Designing an antibody Fv against thioredoxin

A glutamate on a helix, set between an isoleucine and a proline, marks the part of Aculeata thioredoxin that concerns us here. Every structure and every effect of a sequence change comes from computation, with nothing measured.

The target sequence is: MNGTVPVIVNFHADWCDPCKILTPKLIELIEPMDKLDLAIIDVEENPELVHVFEVKAVPAVIAISNGLVVDKFIGLVNNEMIENLIQKLIHEGPMNTENNKS

The starting antibody is: VH: EVQLVESGGGLVQPGGSLRLSCATSGFTISRYNMSWVRQAPGKGLVWIGEVRKGDGSTNYTPSLKDQFTISRDNAKNTLYLQMNSLRAEDTAVYYCTRSSPRIADMYHPWFIYWGQGTLVTVSS VL: DIQMTQSPSSLSASVGDRVTITCRASQDIRSFLNWYQQKPGKAPKLLIYYAIILQSGVPSRFSGSGSGTDFTFTISSLQPEDIATYYCQQSRSLPITFGQGTKLEIK

The predicted pose of the binder on its target:
């Protein structure tokens, strides 16, 4: 695994109806990308990770960059929030929020 | 674009050996679990096994474990299937496929990307 | 090993018909079941994963349902291009196993 790329971690369960919308969207957006990894974690199969990341409910999205949690969303996350998170994590070029406003 | 291309199939005598290759492009092979699946003519799909991302540990369908070895060459982005002691029932189209999703502890894969398959015929 | 049994082994239907294929697992696999379409001479194509989720680019006439041991795949209105063999596949545990297939033909 390339430890230098950011990771989006999606916690889900098969009893979680909102997960059935969010998880496929994350897969569609992230699977083709080389600069961002996606980890899909079933909470019933991974109680250790649920405990470590303090995931109290599903769906949950946790962003990790350089080994650090940089964002955490519990509950339903809309498409705009996901796309903004992705752009924030893959920013390796000259563009950032201040640069765009300037 | 993700591409998988198998090669190395052909006619082989019973008891013989053959090594299949799966050339990959559009992704880094060591970042994905990769599998071999076969299909005898007119029959269903049989998962042979996988090589895991990262350290390259392998898992096999137990009845096939002693006959087949899966490996990869990260520098060449190529997956291999070494087949030994081949018998008539090993006649099949052999596919390589990439597991989805890329990350997660995956006992639960689905397979989006497949090669076109390569035919192995075991006959005297 | 988890055995997957599909029913029927083959069927014929007319364009526009609703087609239903079932898949039974030998033990509880929760929702770790996928459906594939395979046309002669081609590799399998994923249609549905996690029992119910439609793969990107797959027409909405395809659907899946079920959990546990009993699963259903449905084509709501059969089209000529849907002629294929359909496979279920469990991913609950290794080894990965497929159903024996259901061959679908047009009358």
């Amino acid at each position: 695994m390339n430890g230098t790329v950011p990771v989006i971690v999606n916690f889900h369960a098969d009893w979680c109806d909102p997960c059935k919308i969010l998880t496929p969207k994350l897969i569609e957006l992230i699977e083709p990308m080389d600069k961002l990894d996606l980890a899909i974690i079933d909470v019933e199969e991974n109680p250790e990770l649920v405990h470590v990341f303090e995931v109290k409910a599903v769906p949950a999205v946790i962003a990790i960059s350089n080994g650090l949690v940089v964002d955490k969303f519990i509950g339903l996350v809309n498409n705009e929030m996901i796309e903004n998170l992705i752009q924030k994590l893959i920013h390796e070029g000259p563009m950032n929020t201040e640069n765009n406003k300037s | 674009e993700v591409q998988l291309v198998e090669s190395g199939g052909g006619l082989v005598q019973p008891g013989g050996s053959l090594r299949l290759s799966c050339a990959t492009s559009g992704f880094t092979i060591s970042r994905y679990n990769m599998s071999w699946v076969r299909q005898a003519p007119g029959k269903g799909l049989v998962w042979i096994g996988e090589v895991r991302k990262g350290d390259g540990s392998t898992n096999y369908t137990p009845s096939l474990k002693d006959q087949f070895t899966i490996s990869r060459d990260n520098a060449k982005n190529t997956l291999y299937l070494q087949m030994n002691s081949l018998r008539a029932e090993d006649t099949a189209v052999y596919y390589c496929t990439r597991s989805s999703p890329r990350i997660a502890d995956m006992y639960h894969p689905w397979f989006i990307y497949w090669g076109q398959g390569t035919l192995v015929t075991v006959s005297s | 090993d988890i055995q997957m049994t599909q029913s029927p082994s083959s069927l014929s239907a007319s364009v526009g018909d609703r087609v239903t294929i079932t898949c039974r697992a030998s033990q509880d696999i929760r929702s770790f079941l996928n459906w594939y379409q395979q046309k002669p001479g081609k590799a399998p194509k994923l249609l549905i994963y996690y029992a119910i989720i439609l793969q990107s680019g797959v027409p909405s006439r395809f659907s899946g349902s079920g959990s546990g041991t009993d699963f259903t795949f449905t084509i709501s209105s059969l089209q000529p291009e849907d002629i294929a063999t359909y496979y279920c596949q469990q991913s609950r545990s290794l080894p990965i196993t497929f159903g024996q297939g259901t061959k679908l033909e047009i009358k």

HC and LC denote the antibody's heavy and light chains, each numbered sequentially from its first residue. Every step alters the current lead, meaning the best design so far. At first that is the starting antibody, which the prediction cannot place reliably on the target.

1. If we introduce HC S100K and LC Y50V, does predicted binding go down? Yes, it drops. The changes add a long cation to CDR-H3 and remove an aromatic ring from CDR-L2. Neither version settles into a trustworthy pose, so contacts cannot explain the loss.

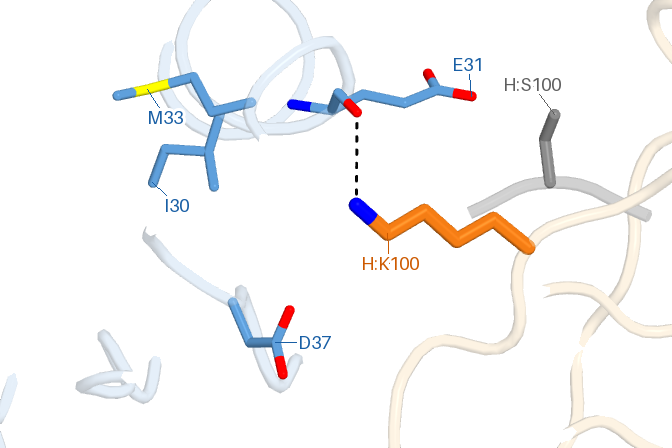
HC S100K near target I30, E31, M33 and D37, with the old binder laid onto the new pose, the old side chain gray, the new one orange and target residues blue. The close-ups each come from a single predicted structure, whose polar contacts are dashed; the text counts only contacts that most of the models share.

2. How should the variant with HC P101K, LC S31N and LC Y49W rank against the current lead in predicted binding? Below it. CDR-H3 loses a rigid proline, CDR-L1 gains an amide and a framework ring grows. Placement remains uncertain, and no single change can be blamed.

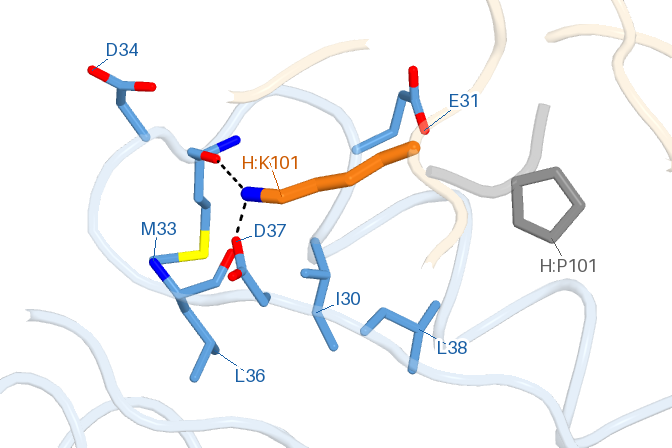
HC P101K near target I30, E31, M33, D34 and D37.

3. We need a binder predicted to be at least as good as the current lead, so does LC Y49N clear that bar? No, it falls short. Since both this small amide and the tryptophan of step 2 appear in poorer designs, tyrosine may fit this framework position best, though there is no dependable pose to show why.

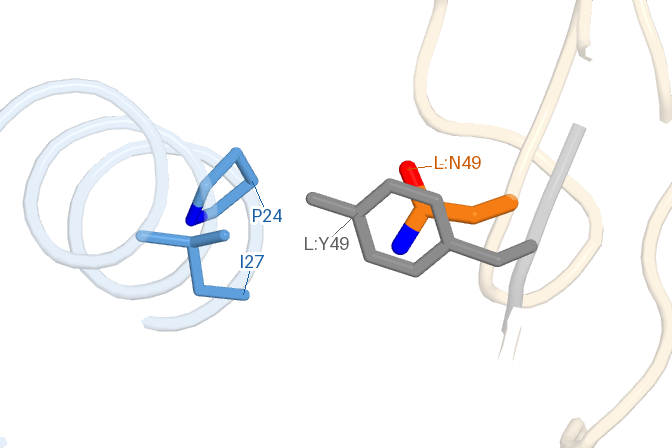
LC Y49N near target P24 and I27.

4. Would HC S100R, HC I103L and LC R92E tighten or loosen the predicted grip? Loosen it. A large cation again replaces the CDR-H3 serine, a nearby hydrophobic side chain changes shape, and a CDR-L3 charge reverses. With docking still unresolved, the cause is unclear.

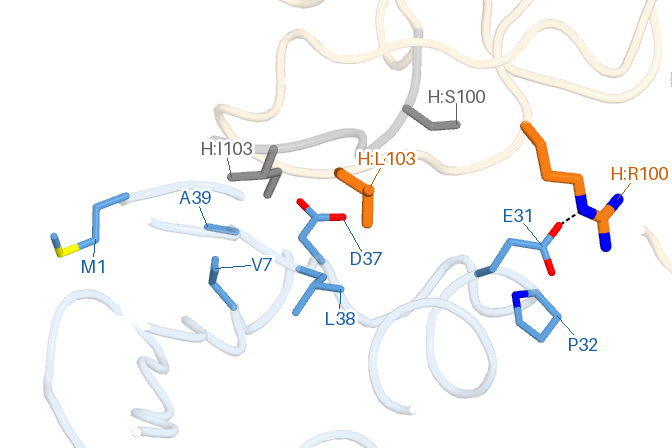
HC I103L and HC S100R near target V7, E31, P32, D37 and L38.

5. Which direction does predicted binding move with LC R30N? Downward. This lone change removes a positive charge from CDR-L1. That could matter against a target so rich in acidic residues, but neither pose is firm enough to identify a partner.

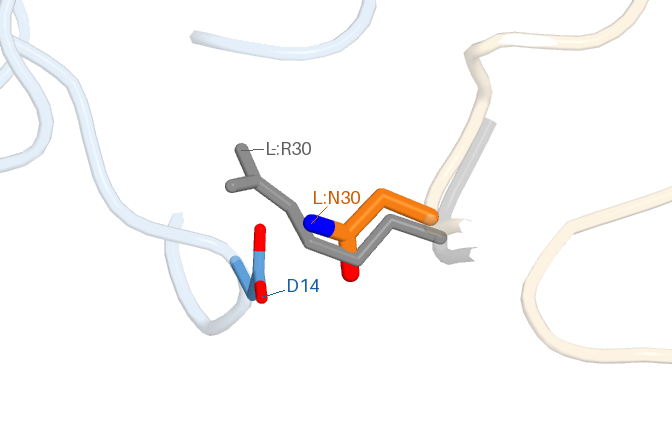
LC R30N near target D14, with the old binder laid onto the new pose.

6. Are HC R31Q and LC R92M bad news for binding? Yes, predicted binding suffers. Arginines in CDR-H1 and CDR-L3 become neutral, so weaker attraction to the acidic target is plausible. No reliable contacts support that idea, and the starting antibody remains the current lead.

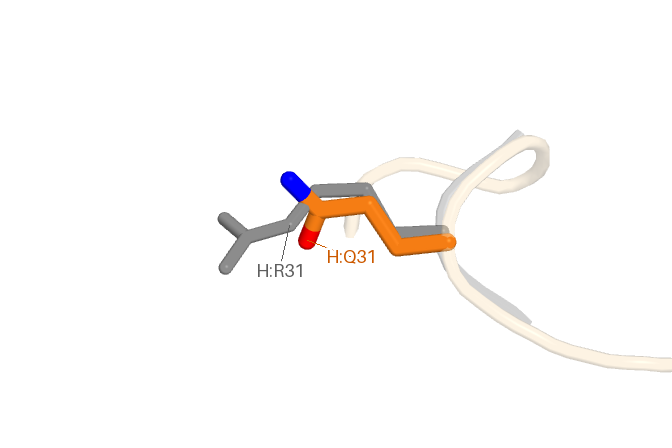
HC R31Q, with the old binder laid onto the new pose and no target residue close enough to draw.

7. If we introduce HC R102K and HC I103G, does predicted binding go down? No, it goes up, and a well-defined pose emerges. In CDR-H3, HC K102 hydrogen-bonds to the backbone of target I30, M33 and L36 and lies against target I30 and E31, while its own backbone bonds to target E31. HC G103 just grazes target L38. Lysine's compact charged tip may suit the backbone carbonyls where the helix gives way to a loop, and glycine may give it room to get there. Their shares cannot be separated, and both carry forward.

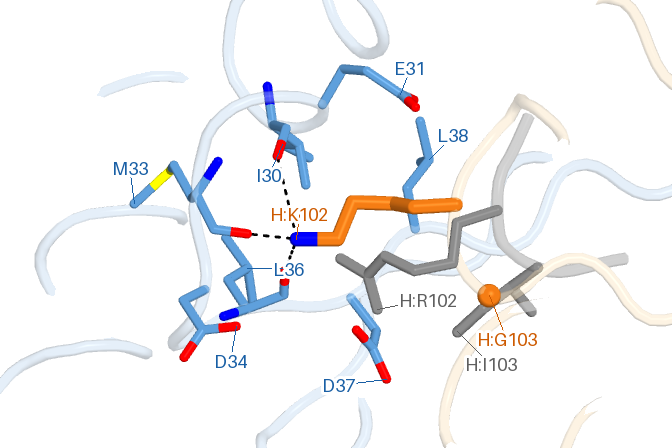
HC R102K and HC I103G near target I30, E31, M33, L36 and L38.

8. Where should HC M106L rank against the current lead in predicted binding? About level. The CDR-H3 methionine rests on target I40, whereas leucine makes no lasting contact. That hydrophobic touch seems dispensable, and the current lead stays as it is.

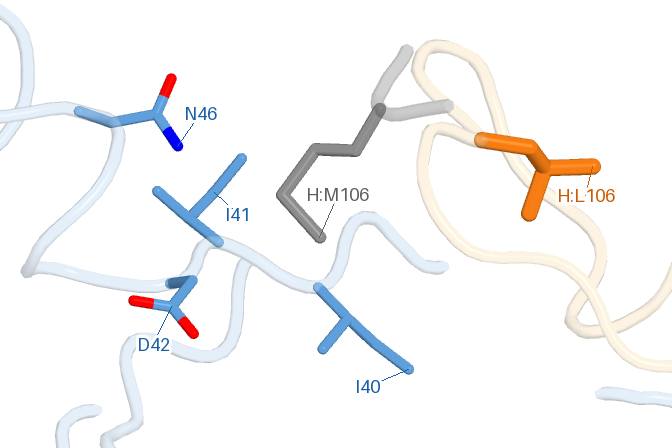
HC M106L near target I40, I41, D42 and N46.

9. Does the variant with HC R31P and LC Y50W at least match the current lead? No, it is predicted to fall short. HC R31 forms salt bridges with target D34 and D37 and bonds to the target D34 backbone, all of which proline gives up. LC W50 keeps the tyrosine's contact with target H12 and reaches target T23, but loses the hydrogen bond to target D14. Elsewhere, HC Y32 gains a bond to the target E31 backbone and LC F32 leaves target E45. The lost salt bridges are a likely cause, though not an isolated one.

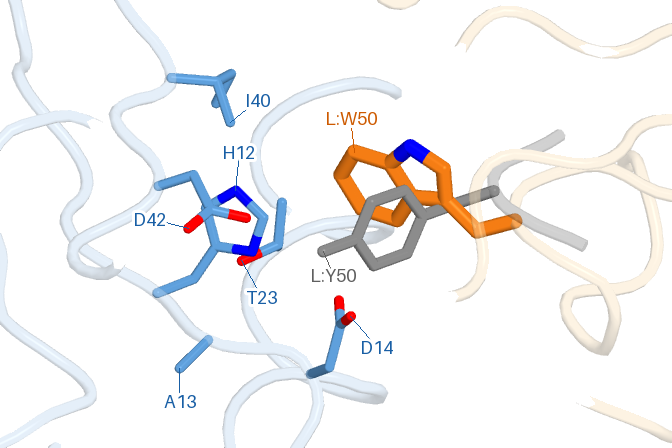
LC Y50W near target H12, D14 and T23.

10. Would HC T28R and HC Y32D tighten or loosen the modelled grip? Loosen it, and the pose becomes unreliable. In the current lead, HC T28 brushes target D34, and HC Y32 brushes target M33 and D34. The aspartate may be repelled by this acidic loop, or the arginine may crowd it.

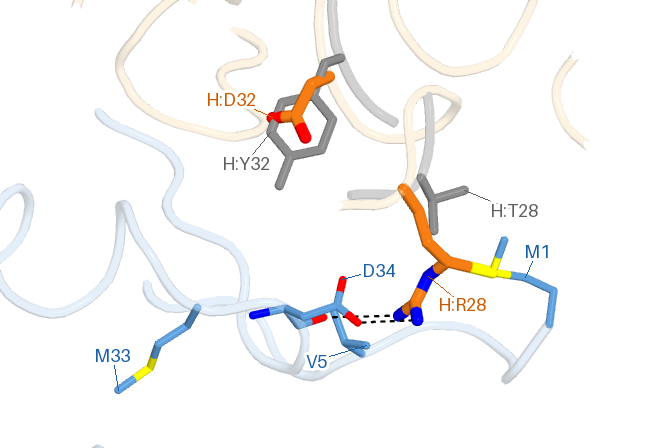
HC T28R and HC Y32D near target V5, M33 and D34.

11. Which way does predicted binding move with LC S31N? It stays about flat. Asparagine turns a glancing contact with target D14 into a hydrogen bond, perhaps one worth little more than the bonds to water it replaces. The change is not kept.

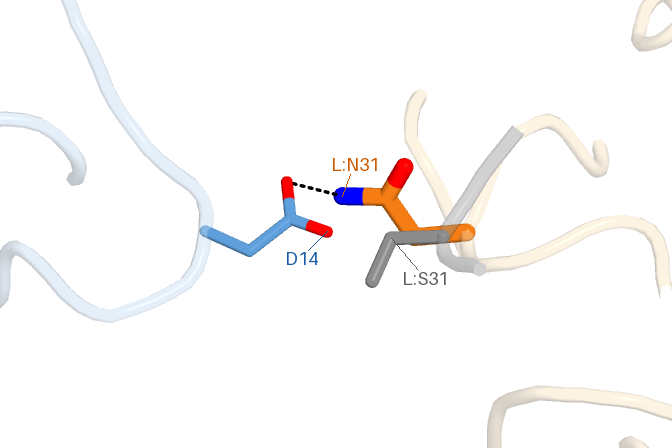
LC S31N near target D14.

12. Are HC M106A, HC Y107G and LC Y50N bad news for binding? No, predicted binding rises, and all three join the current lead. HC A106 gives up the contact with target I40, and HC position 107 has no stable contact before or after. LC N50 lets go of target H12 and D14, while LC F32 and LC I52 leave target E45 and K20, respectively. Lost contacts do not explain a gain, but trimming bulky side chains may help the loops settle.

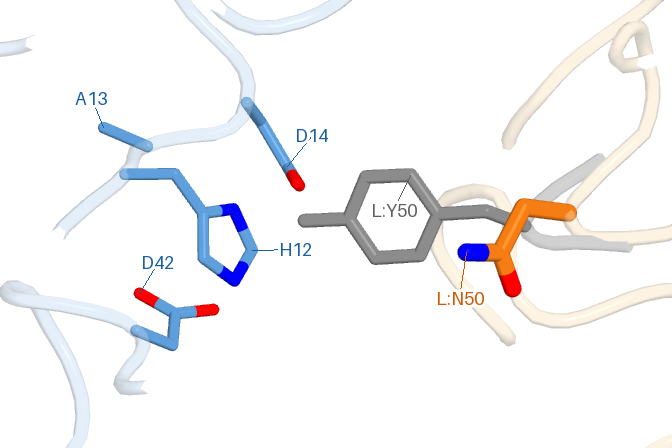
LC Y50N near target H12, A13, D14 and D42.

13. If we introduce HC S99N, LC F32I and LC I53Q, does predicted binding fall? No, it improves, and the set carries forward. In CDR-L2, LC Q53 keeps the isoleucine's contact with target P24 and adds a hydrogen bond to the target K20 backbone. HC position 99 holds no lasting contact either way, and LC I32 loses a faint touch on target E45. The new bond may help, but it is not tested alone.

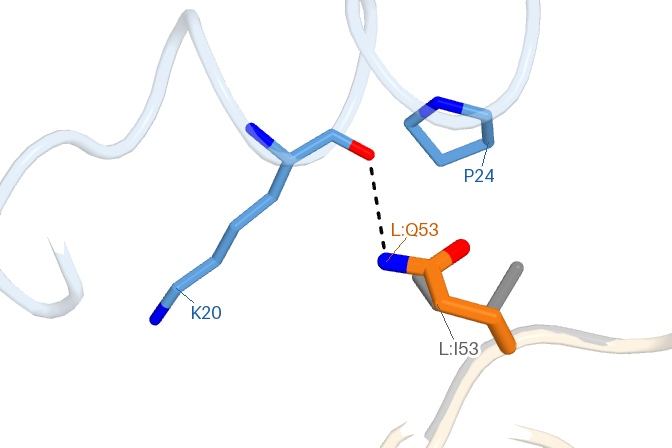
LC I53Q near target K20 and P24.

14. How should HC Y32N rank against the current lead in predicted binding? Above it, so it is kept. The tyrosine only skims target M33 and D34, and asparagine has no persistent contact. Around it, HC T28 gains a hydrogen bond to target D34, HC R31 settles against target D37 and HC P101 meets target I27, although HC K102 loses its bond to the target I30 backbone. A smaller side chain may let its neighbours seat better, without the negative charge introduced here in step 10.

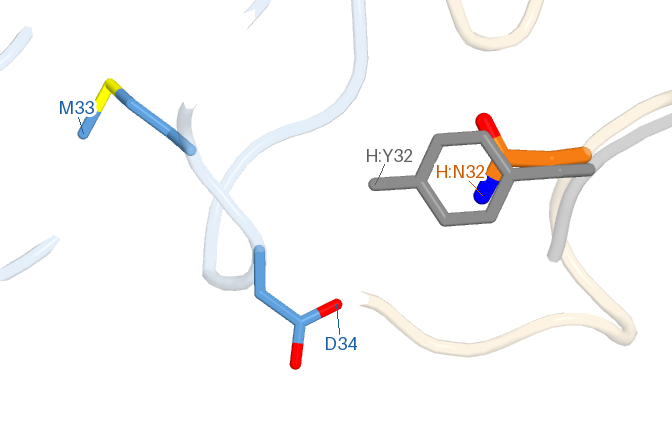
HC Y32N near target M33 and D34.

15. We want predicted binding at least as good as the current lead's, so do HC P101A, HC P109D and LC Q53I deliver it? No, they fall far short. HC P101 lies against target I27 and I40, whereas alanine meets target L38 instead. HC position 109 has no steady contact in either form, and LC I53 keeps target P24 but loses the bond to target K20. HC K102 loses its packing with target I30 and its backbone bond to target E31, and HC R31 eases off target D37, while HC D105 gains a bond to target N46. Removing both prolines may undo the shape of CDR-H3.

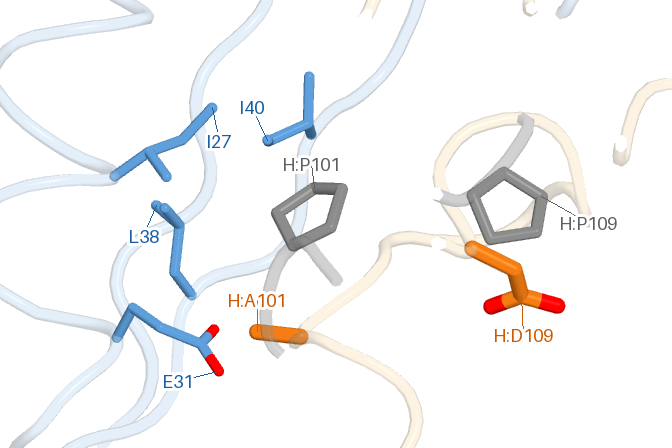
HC P101A and HC P109D near target I27, E31, L38 and I40.

16. Would HC A106I and LC Q53I tighten or loosen the predicted grip? Neither, most likely, so the current lead stands. HC I106 only skirts target I40 and I41, and LC I53 again keeps target P24 without bonding to target K20. HC R31 and HC P101 lose their packing with target D37 and I27, respectively. The K20 bond looks expendable, which points to the proline changes as the likelier trouble in step 15.

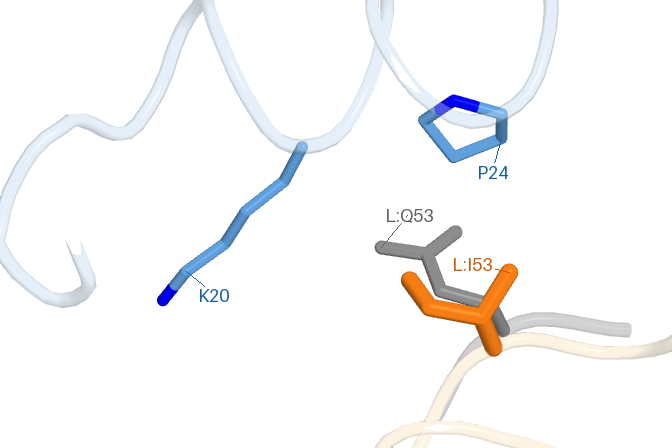
LC Q53I near target K20 and P24.

17. Which direction does predicted binding move with HC W110M and LC Q53I? Upward, and both are kept. HC M110 rests on target I27 as the tryptophan does, and LC I53 retains target P24 while giving up the bond to target K20. HC Y113 now reaches target E31. A slimmer, flexible methionine may let CDR-H3 fit the helix more closely, though that change is never tried alone.

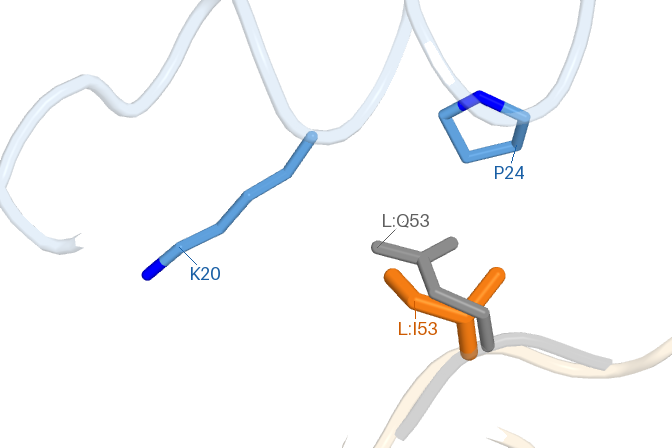
LC Q53I beside target K20 and P24.

The design from step 17 is the best overall, with a confidently modelled interface and far better predicted binding than the start. It carries HC Y32N, S99N, R102K, I103G, M106A, Y107G and W110M, plus LC F32I and Y50N, with LC position 53 back to isoleucine.

Its sequences are: VH: EVQLVESGGGLVQPGGSLRLSCATSGFTISRNNMSWVRQAPGKGLVWIGEVRKGDGSTNYTPSLKDQFTISRDNAKNTLYLQMNSLRAEDTAVYYCTRNSPKGADAGHPMFIYWGQGTLVTVSS VL: DIQMTQSPSSLSASVGDRVTITCRASQDIRSILNWYQQKPGKAPKLLIYNAIILQSGVPSRFSGSGSGTDFTFTISSLQPEDIATYYCQQSRSLPITFGQGTKLEIK

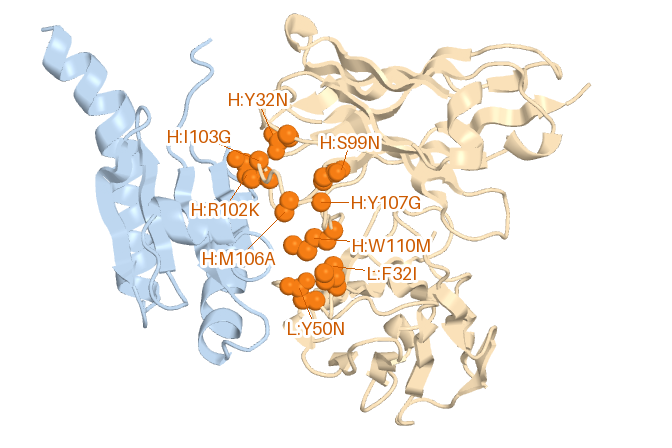
The whole final complex, with the target pale blue, the binder pale orange and side chains that differ from the start shown as orange spheres.

The predictions favor a binder centred on target E31. HC R98 forms a salt bridge with it, HC S100 hydrogen-bonds to it, and HC I112 and Y113 lie against it. Lysine at HC 102, accompanied by glycine at HC 103, holds target E31 too, while reaching the backbone of target M33 and L36 and the charge of target D37.

They also favor positive charges facing the acidic patches: HC R31 at target D34 and D37, LC R30 at target D14, D42 and E45, and LC R92 at target E45. Hydroxyl-bearing HC T28 and polar HC H108 add hydrogen bonds to target D34 and E45, respectively. The nonpolar patch of target P24, I27 and I40 suits hydrophobic partners, supplied by HC P101, HC M110, LC Y49 and LC I53.

Small side chains are favored or tolerated at HC 32, 106 and 107 and LC 50, and extra hydrogen bonds at the rim are not reliably rewarded. The predictions argue against replacing LC R30 or LC Y49 with asparagine. On the weaker evidence of combined changes, they also discourage removing HC R31, LC R92 or the CDR-H3 prolines, putting a large cation at HC 100, or placing an acid beside target D34.